Side-chain changes in a minibinder against a Pantoea antirestriction protein

The starting design was a 67-residue minibinder that laid two helices against a largely helical patch of an antirestriction protein from Pantoea. All structures and outcomes described here were predicted by computer, and none was measured experimentally.

Target sequence: MQEMNQARFAEGDARMSFLPMLFSSDFLRSEVNVYHYAERFLEGYKGGFWEFVQLPNGGGFMQPPGKEYRFQNPENWTDMIVSAEAAGIILTALVLNHRSWMHSHHDQEELCAHFCERYEQLMVYADTHTEGGAVFRALD

Starting binder sequence: NKKEELIEIMEKGIKAQKQVIKEMEELVESGELDKEEADKLIDEFKELIRRYEEWVEMFKEEVRKAQ

The two are predicted to dock like this:
Amino acid sequence: MQEMNQARFAEGDARMSFLPMLFSSDFLRSEVNVYHYAERFLEGYKGGFWEFVQLPNGGGFMQPPGKEYRFQNPENWTDMIVSAEAAGIILTALVLNHRSWMHSHHDQEELCAHFCERYEQLMVYADTHTEGGAVFRALD
Amino acid sequence: NKKEELIEIMEKGIKAQKQVIKEMEELVESGELDKEEADKLIDEFKELIRRYEEWVEMFKEEVRKAQ
Repeated sequence: MQEMNQARFAEGDARMSFLPMLFSSDFLRSEVNVYHYAERFLEGYKGGFWEFVQLPNGGGFMQPPGKEYRFQNPENWTDMIVSAEAAGIILTALVLNHRSWMHSHHDQEELCAHFCERYEQLMVYADTHTEGGAVFRALD
Repeated sequence: NKKEELIEIMEKGIKAQKQVIKEMEELVESGELDKEEADKLIDEFKELIRRYEEWVEMFKEEVRKAQ
């Protein structure tokens, strides 16, 4: 019971089902967008094995390899050192938000609602996270 | 069942992305899209599609065996 209230790395079959659970039928485009955002915003990111993190309230996020990253986005004056977990939360939230807007503009109401739900689930987790302030600043 | 719902979601996503790739290839051929940038993205999607198609077939086999 208490482990169901904590974030967990998806293992085995849960890894195979994770991205469709998180991004529904838009999972291929969304996964690639997460990697491209990592390339764009994480200094020194060179790819690698990502963890898929399942959240207790539903949804999840993709976590880049390593321990920490310098996250840089000049458009909102963000330049911070964050853990790989916080980086993953930020990158996944950016994709969920951007893609939800795209789905709304293309009259894909079911996908839009799904992405909005996943975004809200991730923000609830971020609000309780020790790096929540950094996450919210990056998403501002 | 949940595995069958998962298969449907995955197949829908794969089909949609294959159509996007076809459209990108047509735009490259017509010169409307930069070939070097588009080919990198197309290859990236094709590799992911191949991997997910393998996973879909594994899930379908598991469903078939459970019957």

On the binder's first helix, L6 and M10 met target P20, I9 and K12 lay against the target's S24–S25 loop, and Q17 touched target L28. On the second, F45, L48 and Y52 covered the target surface from F27 to V32, E44 reached target H36, and W55, M58 and F59 gathered around target M16. Each trial changed the parent, meaning the best design up to that point.

Trial 1 changed E to D at position 44 and was strongly disfavored by the calculation. E44 had rested against target H36 and formed a hydrogen bond with it, whereas D44 kept no stable contact. Aspartate has the same charge but is one carbon shorter, so the problem was probably reach.

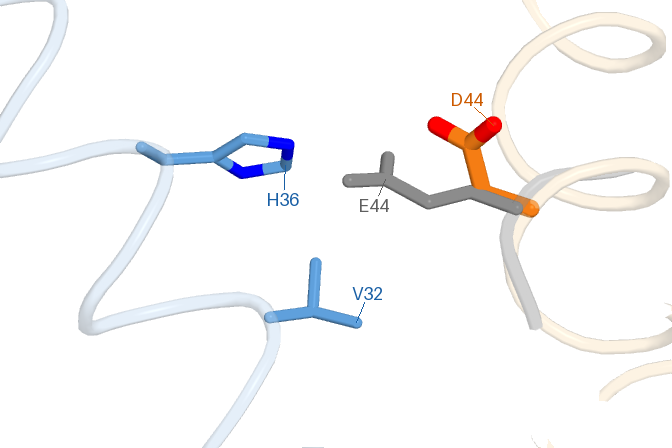
E to D at position 44, with the old side chain in gray, the new one in orange, and target V32 and H36 in blue. The close-ups each come from a single predicted structure, whose polar contacts are dashed; the text goes by what most predictions agree on, which may be fewer bonds.

In trial 2, L to H at position 48 made the modelled interaction much weaker. Leucine had packed against target L28 and E31. Histidine hydrogen-bonded to E31 but gave up L28, as did binder F45. The new polar bond apparently could not replace the nonpolar fit of leucine.

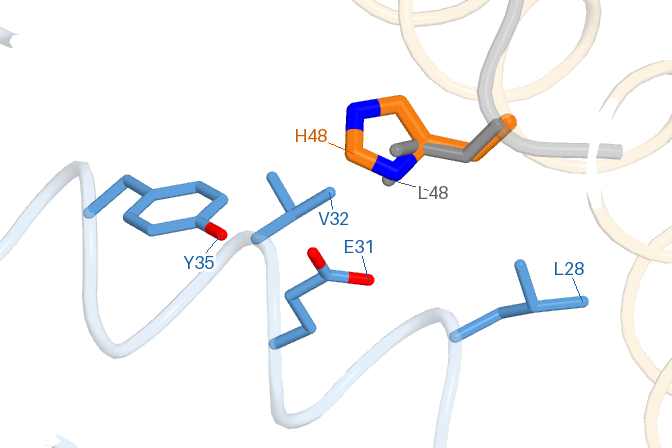
L to H at position 48, with target L28, E31, V32 and Y35.

Trial 3, I to V at position 49, came out far behind in the prediction. Both side chains only grazed target L28, although binder F45 again lost its contact with that residue. The extra carbon of isoleucine may support neighboring side chains, but the contacts do not explain so large an effect.

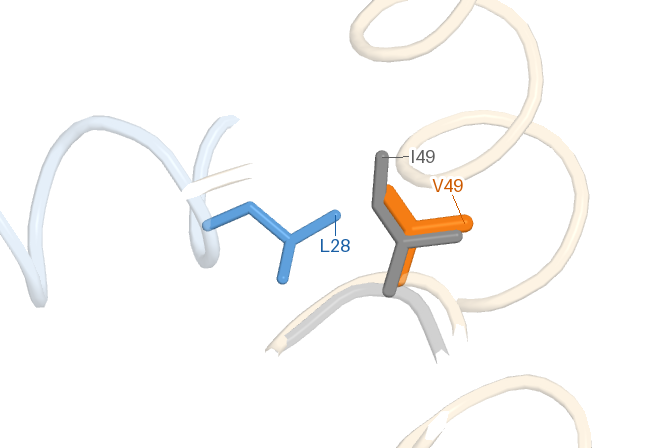
I to V at position 49, with target L28.

Trial 4 changed I to K at position 9, and the modelled interaction became far weaker. Isoleucine had sat against target S24 and S25, while lysine merely brushed these and nearby residues. Binder F45 also left target L28. A flexible, charged chain seemed a poor substitute for compact packing at this loop.

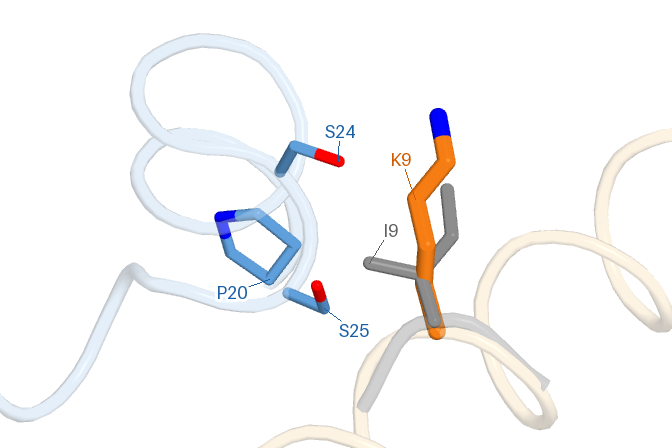
I to K at position 9, with target P20, S24 and S25.

In trial 5, G to H at position 13 was heavily disfavored by the calculation. Histidine pressed on target S25 and F27, which glycine had scarcely reached. New contacts appeared elsewhere, including a salt bridge from binder R51 to target E31, but binder I9 and K12 lost their hold on the loop. The added bulk probably forced the binder into a less suitable position.

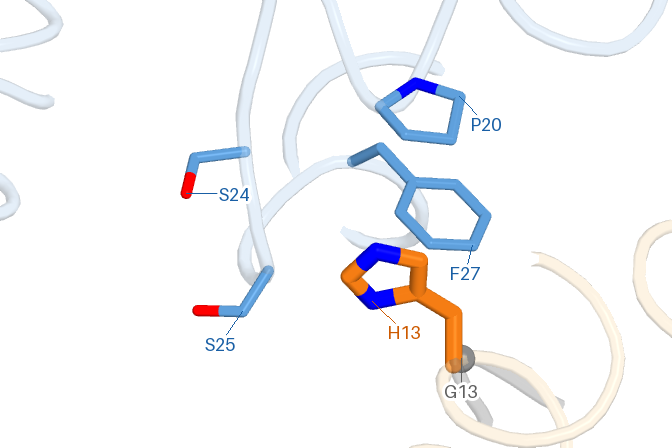
G to H at position 13, with the old binder overlaid on the new pose and target P20, S24, S25 and F27 shown.

Trial 6, V to E at position 20, made the modelled interaction stronger. Valine had made only glancing contact with target R29, whereas the longer, negatively charged glutamate formed a salt bridge with it, the likely source of the gain. Binder Y52 also picked up target P20. Binder F45 lost target L28 here too, so that loss alone was unlikely to explain the earlier setbacks. E20 was carried forward.

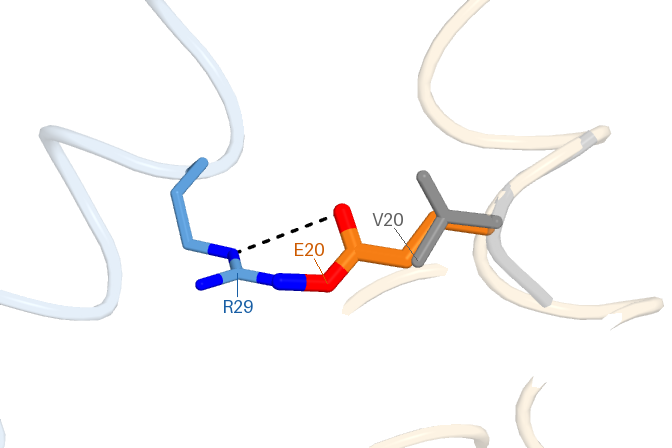
V to E at position 20, with target R29.

Trial 7 changed A to S at position 16 and came out about level with the parent. Neither residue made lasting contact with the target, so the added hydroxyl had no evident partner there. A16 was retained.

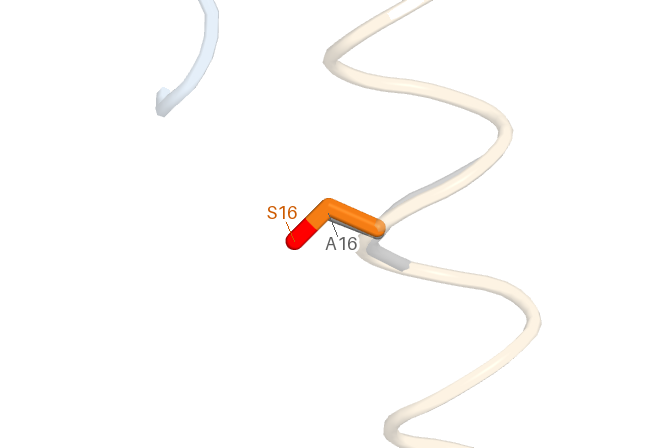
A to S at position 16, with no target residue near enough to show.

In trial 8, I to L at position 49 left the prediction essentially unchanged. Leucine settled more fully against target L28 than isoleucine had, without benefit. Together with the valine result, this suggested that side-chain size mattered more here than the branching pattern. The parent kept I49.

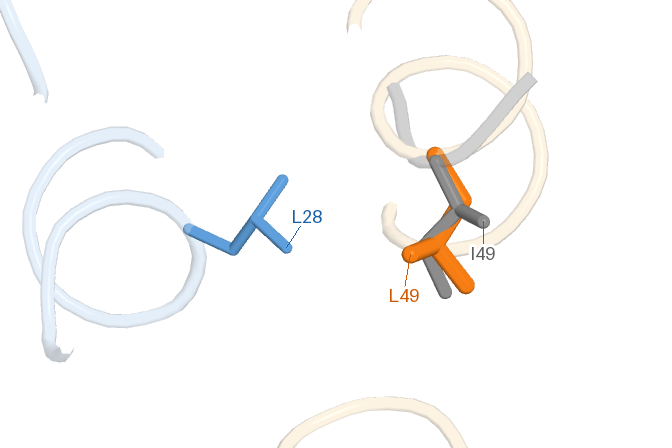
I to L at position 49, with target L28.

Trial 9, E to P at position 47, was favored by the calculation. Neither residue engaged the target steadily, and binder L48 lost its packing against target L28, so the contacts offer no explanation. Proline usually disrupts a helix and may have adjusted the shape of the second one. P47 joined E20 in the parent.

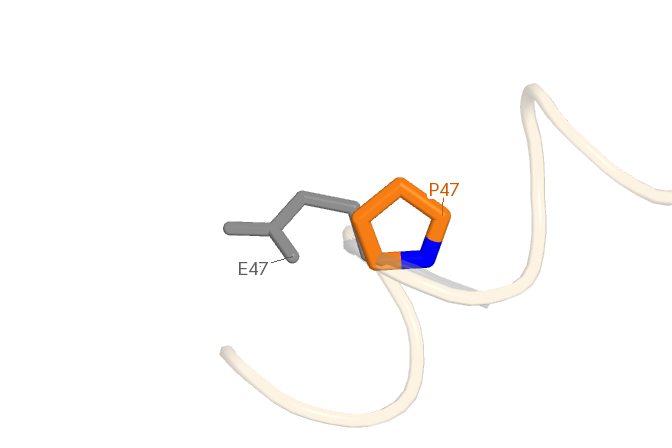
E to P at position 47, with no target residue near enough to show.

Trial 10 changed Q to R at position 17, with little effect on the modelled interaction. Arginine kept the contact with target L28 and added a salt bridge to target D26, but it also lay against the positively charged target R29. Attraction and repulsion may have cancelled, and the change was not kept.

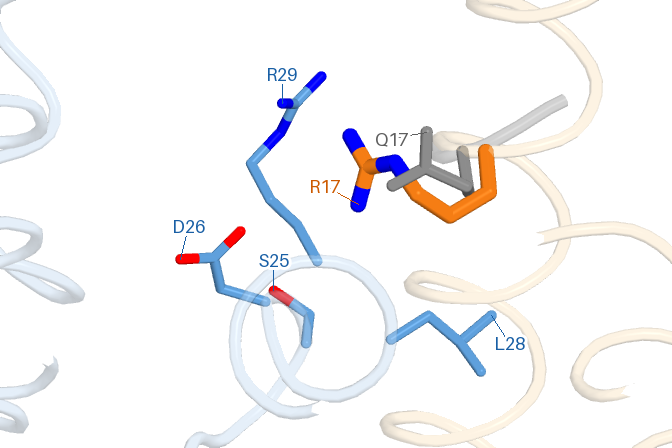
Q to R at position 17, with target S25, D26, L28 and R29.

In trial 11, I to Y at position 9 fell far behind in the prediction. In this parent, isoleucine packed against target P20 and S24. Tyrosine only skimmed the loop and target F27, and binder L6 lost P20. The aromatic ring appeared to fit poorly and to disturb packing nearby.

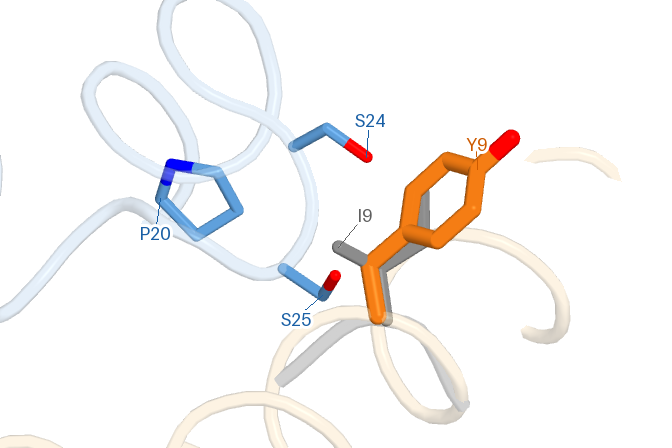
I to Y at position 9, with target P20, S24 and S25.

Trial 12, Q to A at position 17, was neither favored nor disfavored. Alanine still reached target L28, suggesting that the amide of glutamine was dispensable. Elsewhere, binder L48 regained target L28 while binder F45 lost target V32. Q17 stayed in the parent.

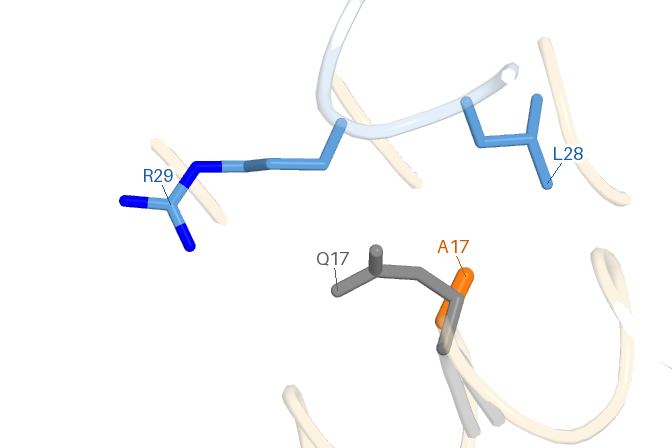
Q to A at position 17, with target L28 and R29.

Trial 13 changed I to W at position 9, and the modelled interaction got weaker. Tryptophan preserved the contacts with target P20 and S24, added target M21 and H114, and hydrogen-bonded to S24. Binder L6 shifted from target S17 to M21. Accommodating the large ring may have cost more than these new contacts returned.

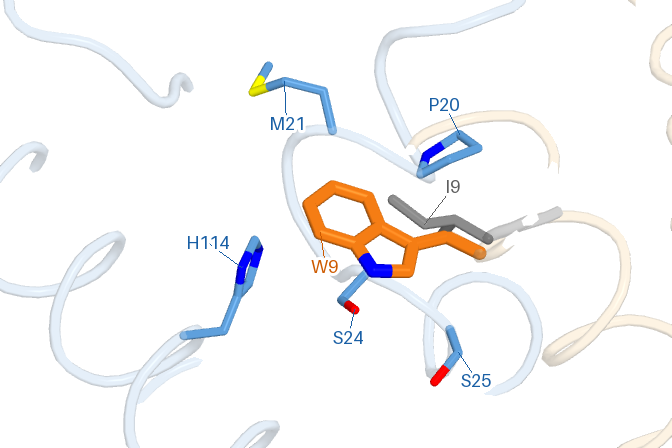
I to W at position 9, with target P20, M21, S24, S25 and H114.

In trial 14, Q to Y at position 17 was strongly disfavored by the calculation. Tyrosine leaned on target R29 instead of L28, which binder I49 now contacted. Glutamine, arginine and alanine had all touched L28, so the rigid ring probably could not occupy the same place.

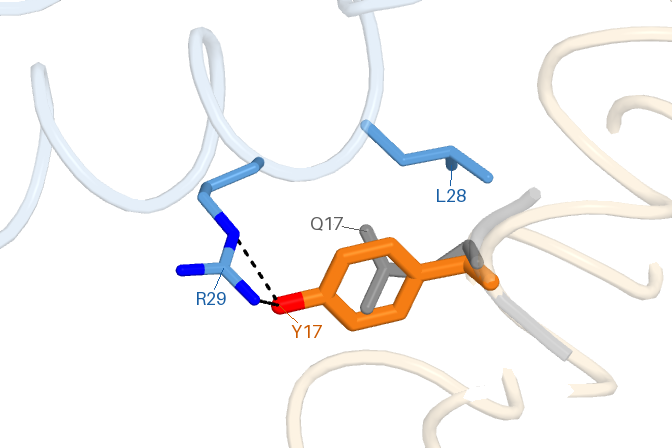
Q to Y at position 17, with target L28 and R29.

Trial 15, W to Y at position 55, came out ahead in the prediction. Both rings lay against target M16, in keeping with the tendency of methionine to pack with aromatic groups. The smaller ring may have fitted better beside binder M58 and F59, although the contacts showed no difference. Y55 was carried forward.

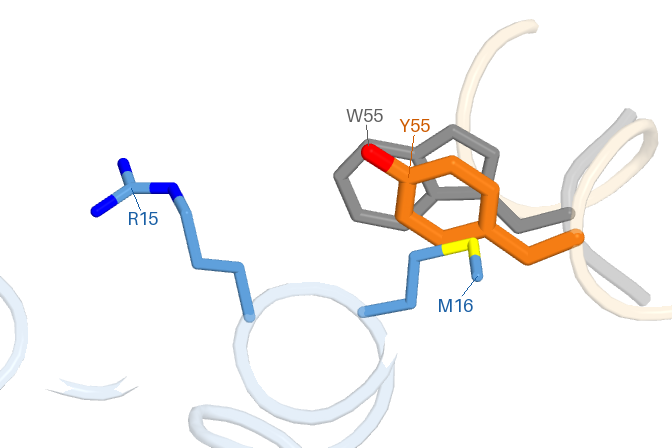
W to Y at position 55, with target R15 and M16.

Trial 16 changed I to T at position 9, and the modelled interaction held about steady. Threonine kept target S24 but lost target P20. Like isoleucine, and unlike lysine, tyrosine or tryptophan, it is compact and branches next to the backbone, which may explain why it was tolerated. I9 was retained.

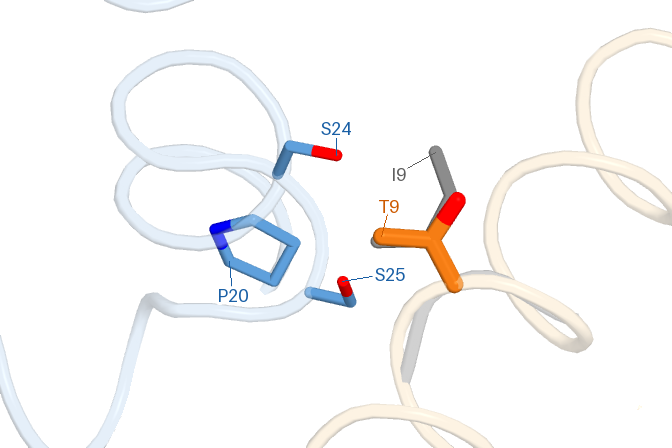
I to T at position 9, with target P20, S24 and S25.

In trial 17, E to Q at position 20 roughly matched the parent in the prediction. The salt bridge to target R29 gave way to a marginal contact. The earlier gain over valine therefore may have owed more to a longer, polar side chain than to charge pairing itself. The parent kept E20.

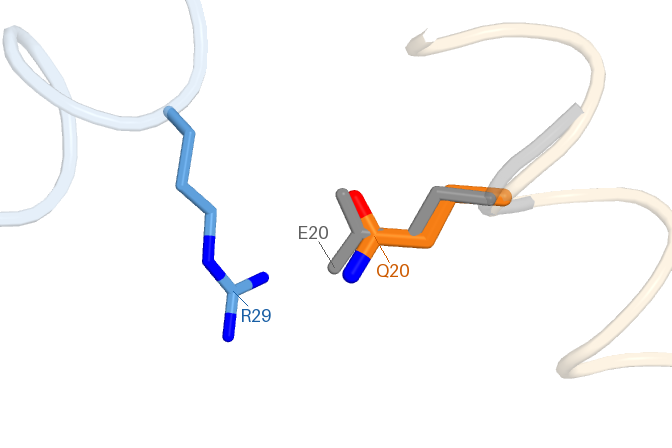
E to Q at position 20, with target R29.

The best design was that of trial 15, combining V to E at position 20, E to P at position 47 and W to Y at position 55. It came out far ahead of the starting design, and its interface was predicted with confidence.

Final binder sequence: NKKEELIEIMEKGIKAQKQEIKEMEELVESGELDKEEADKLIDEFKPLIRRYEEYVEMFKEEVRKAQ

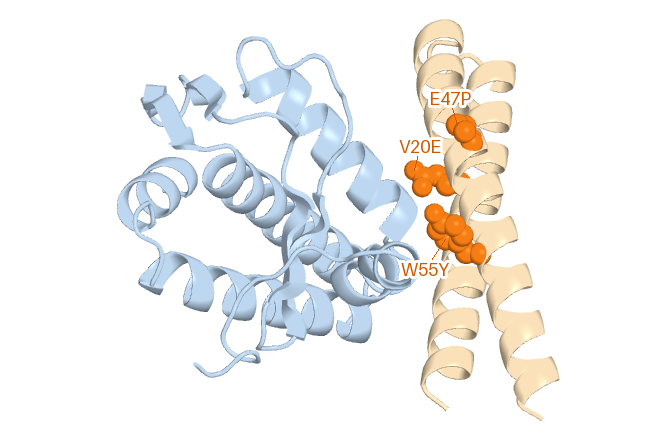
The final complex, with the target in pale blue, the binder in pale orange and the side chains that differ from the start as orange spheres.

Against this target, the predictions favored a first helix with compact residues facing the target's S24–S25 loop: isoleucine or threonine at position 9 and glycine rather than histidine at 13. Position 17 accepted glutamine, alanine or arginine against target L28, and position 20 did best with glutamate or glutamine beside target R29. On the second helix, they favored glutamate at 44 to reach target H36, leucine at 48, isoleucine or leucine at 49, and tyrosine over tryptophan at 55 against target M16. Proline at 47 helped for unclear reasons and should not be taken as a general rule for helices. Binder L6, M10, F45, Y52, M58 and F59 supplied largely nonpolar packing but were never varied.

The calculation disfavored lysine or large rings at position 9, tyrosine at 17, histidine at 48 and shorter side chains at 44 and 49. Overall, suitable size and shape appeared to matter more to predicted binding than an added hydrogen bond or salt bridge.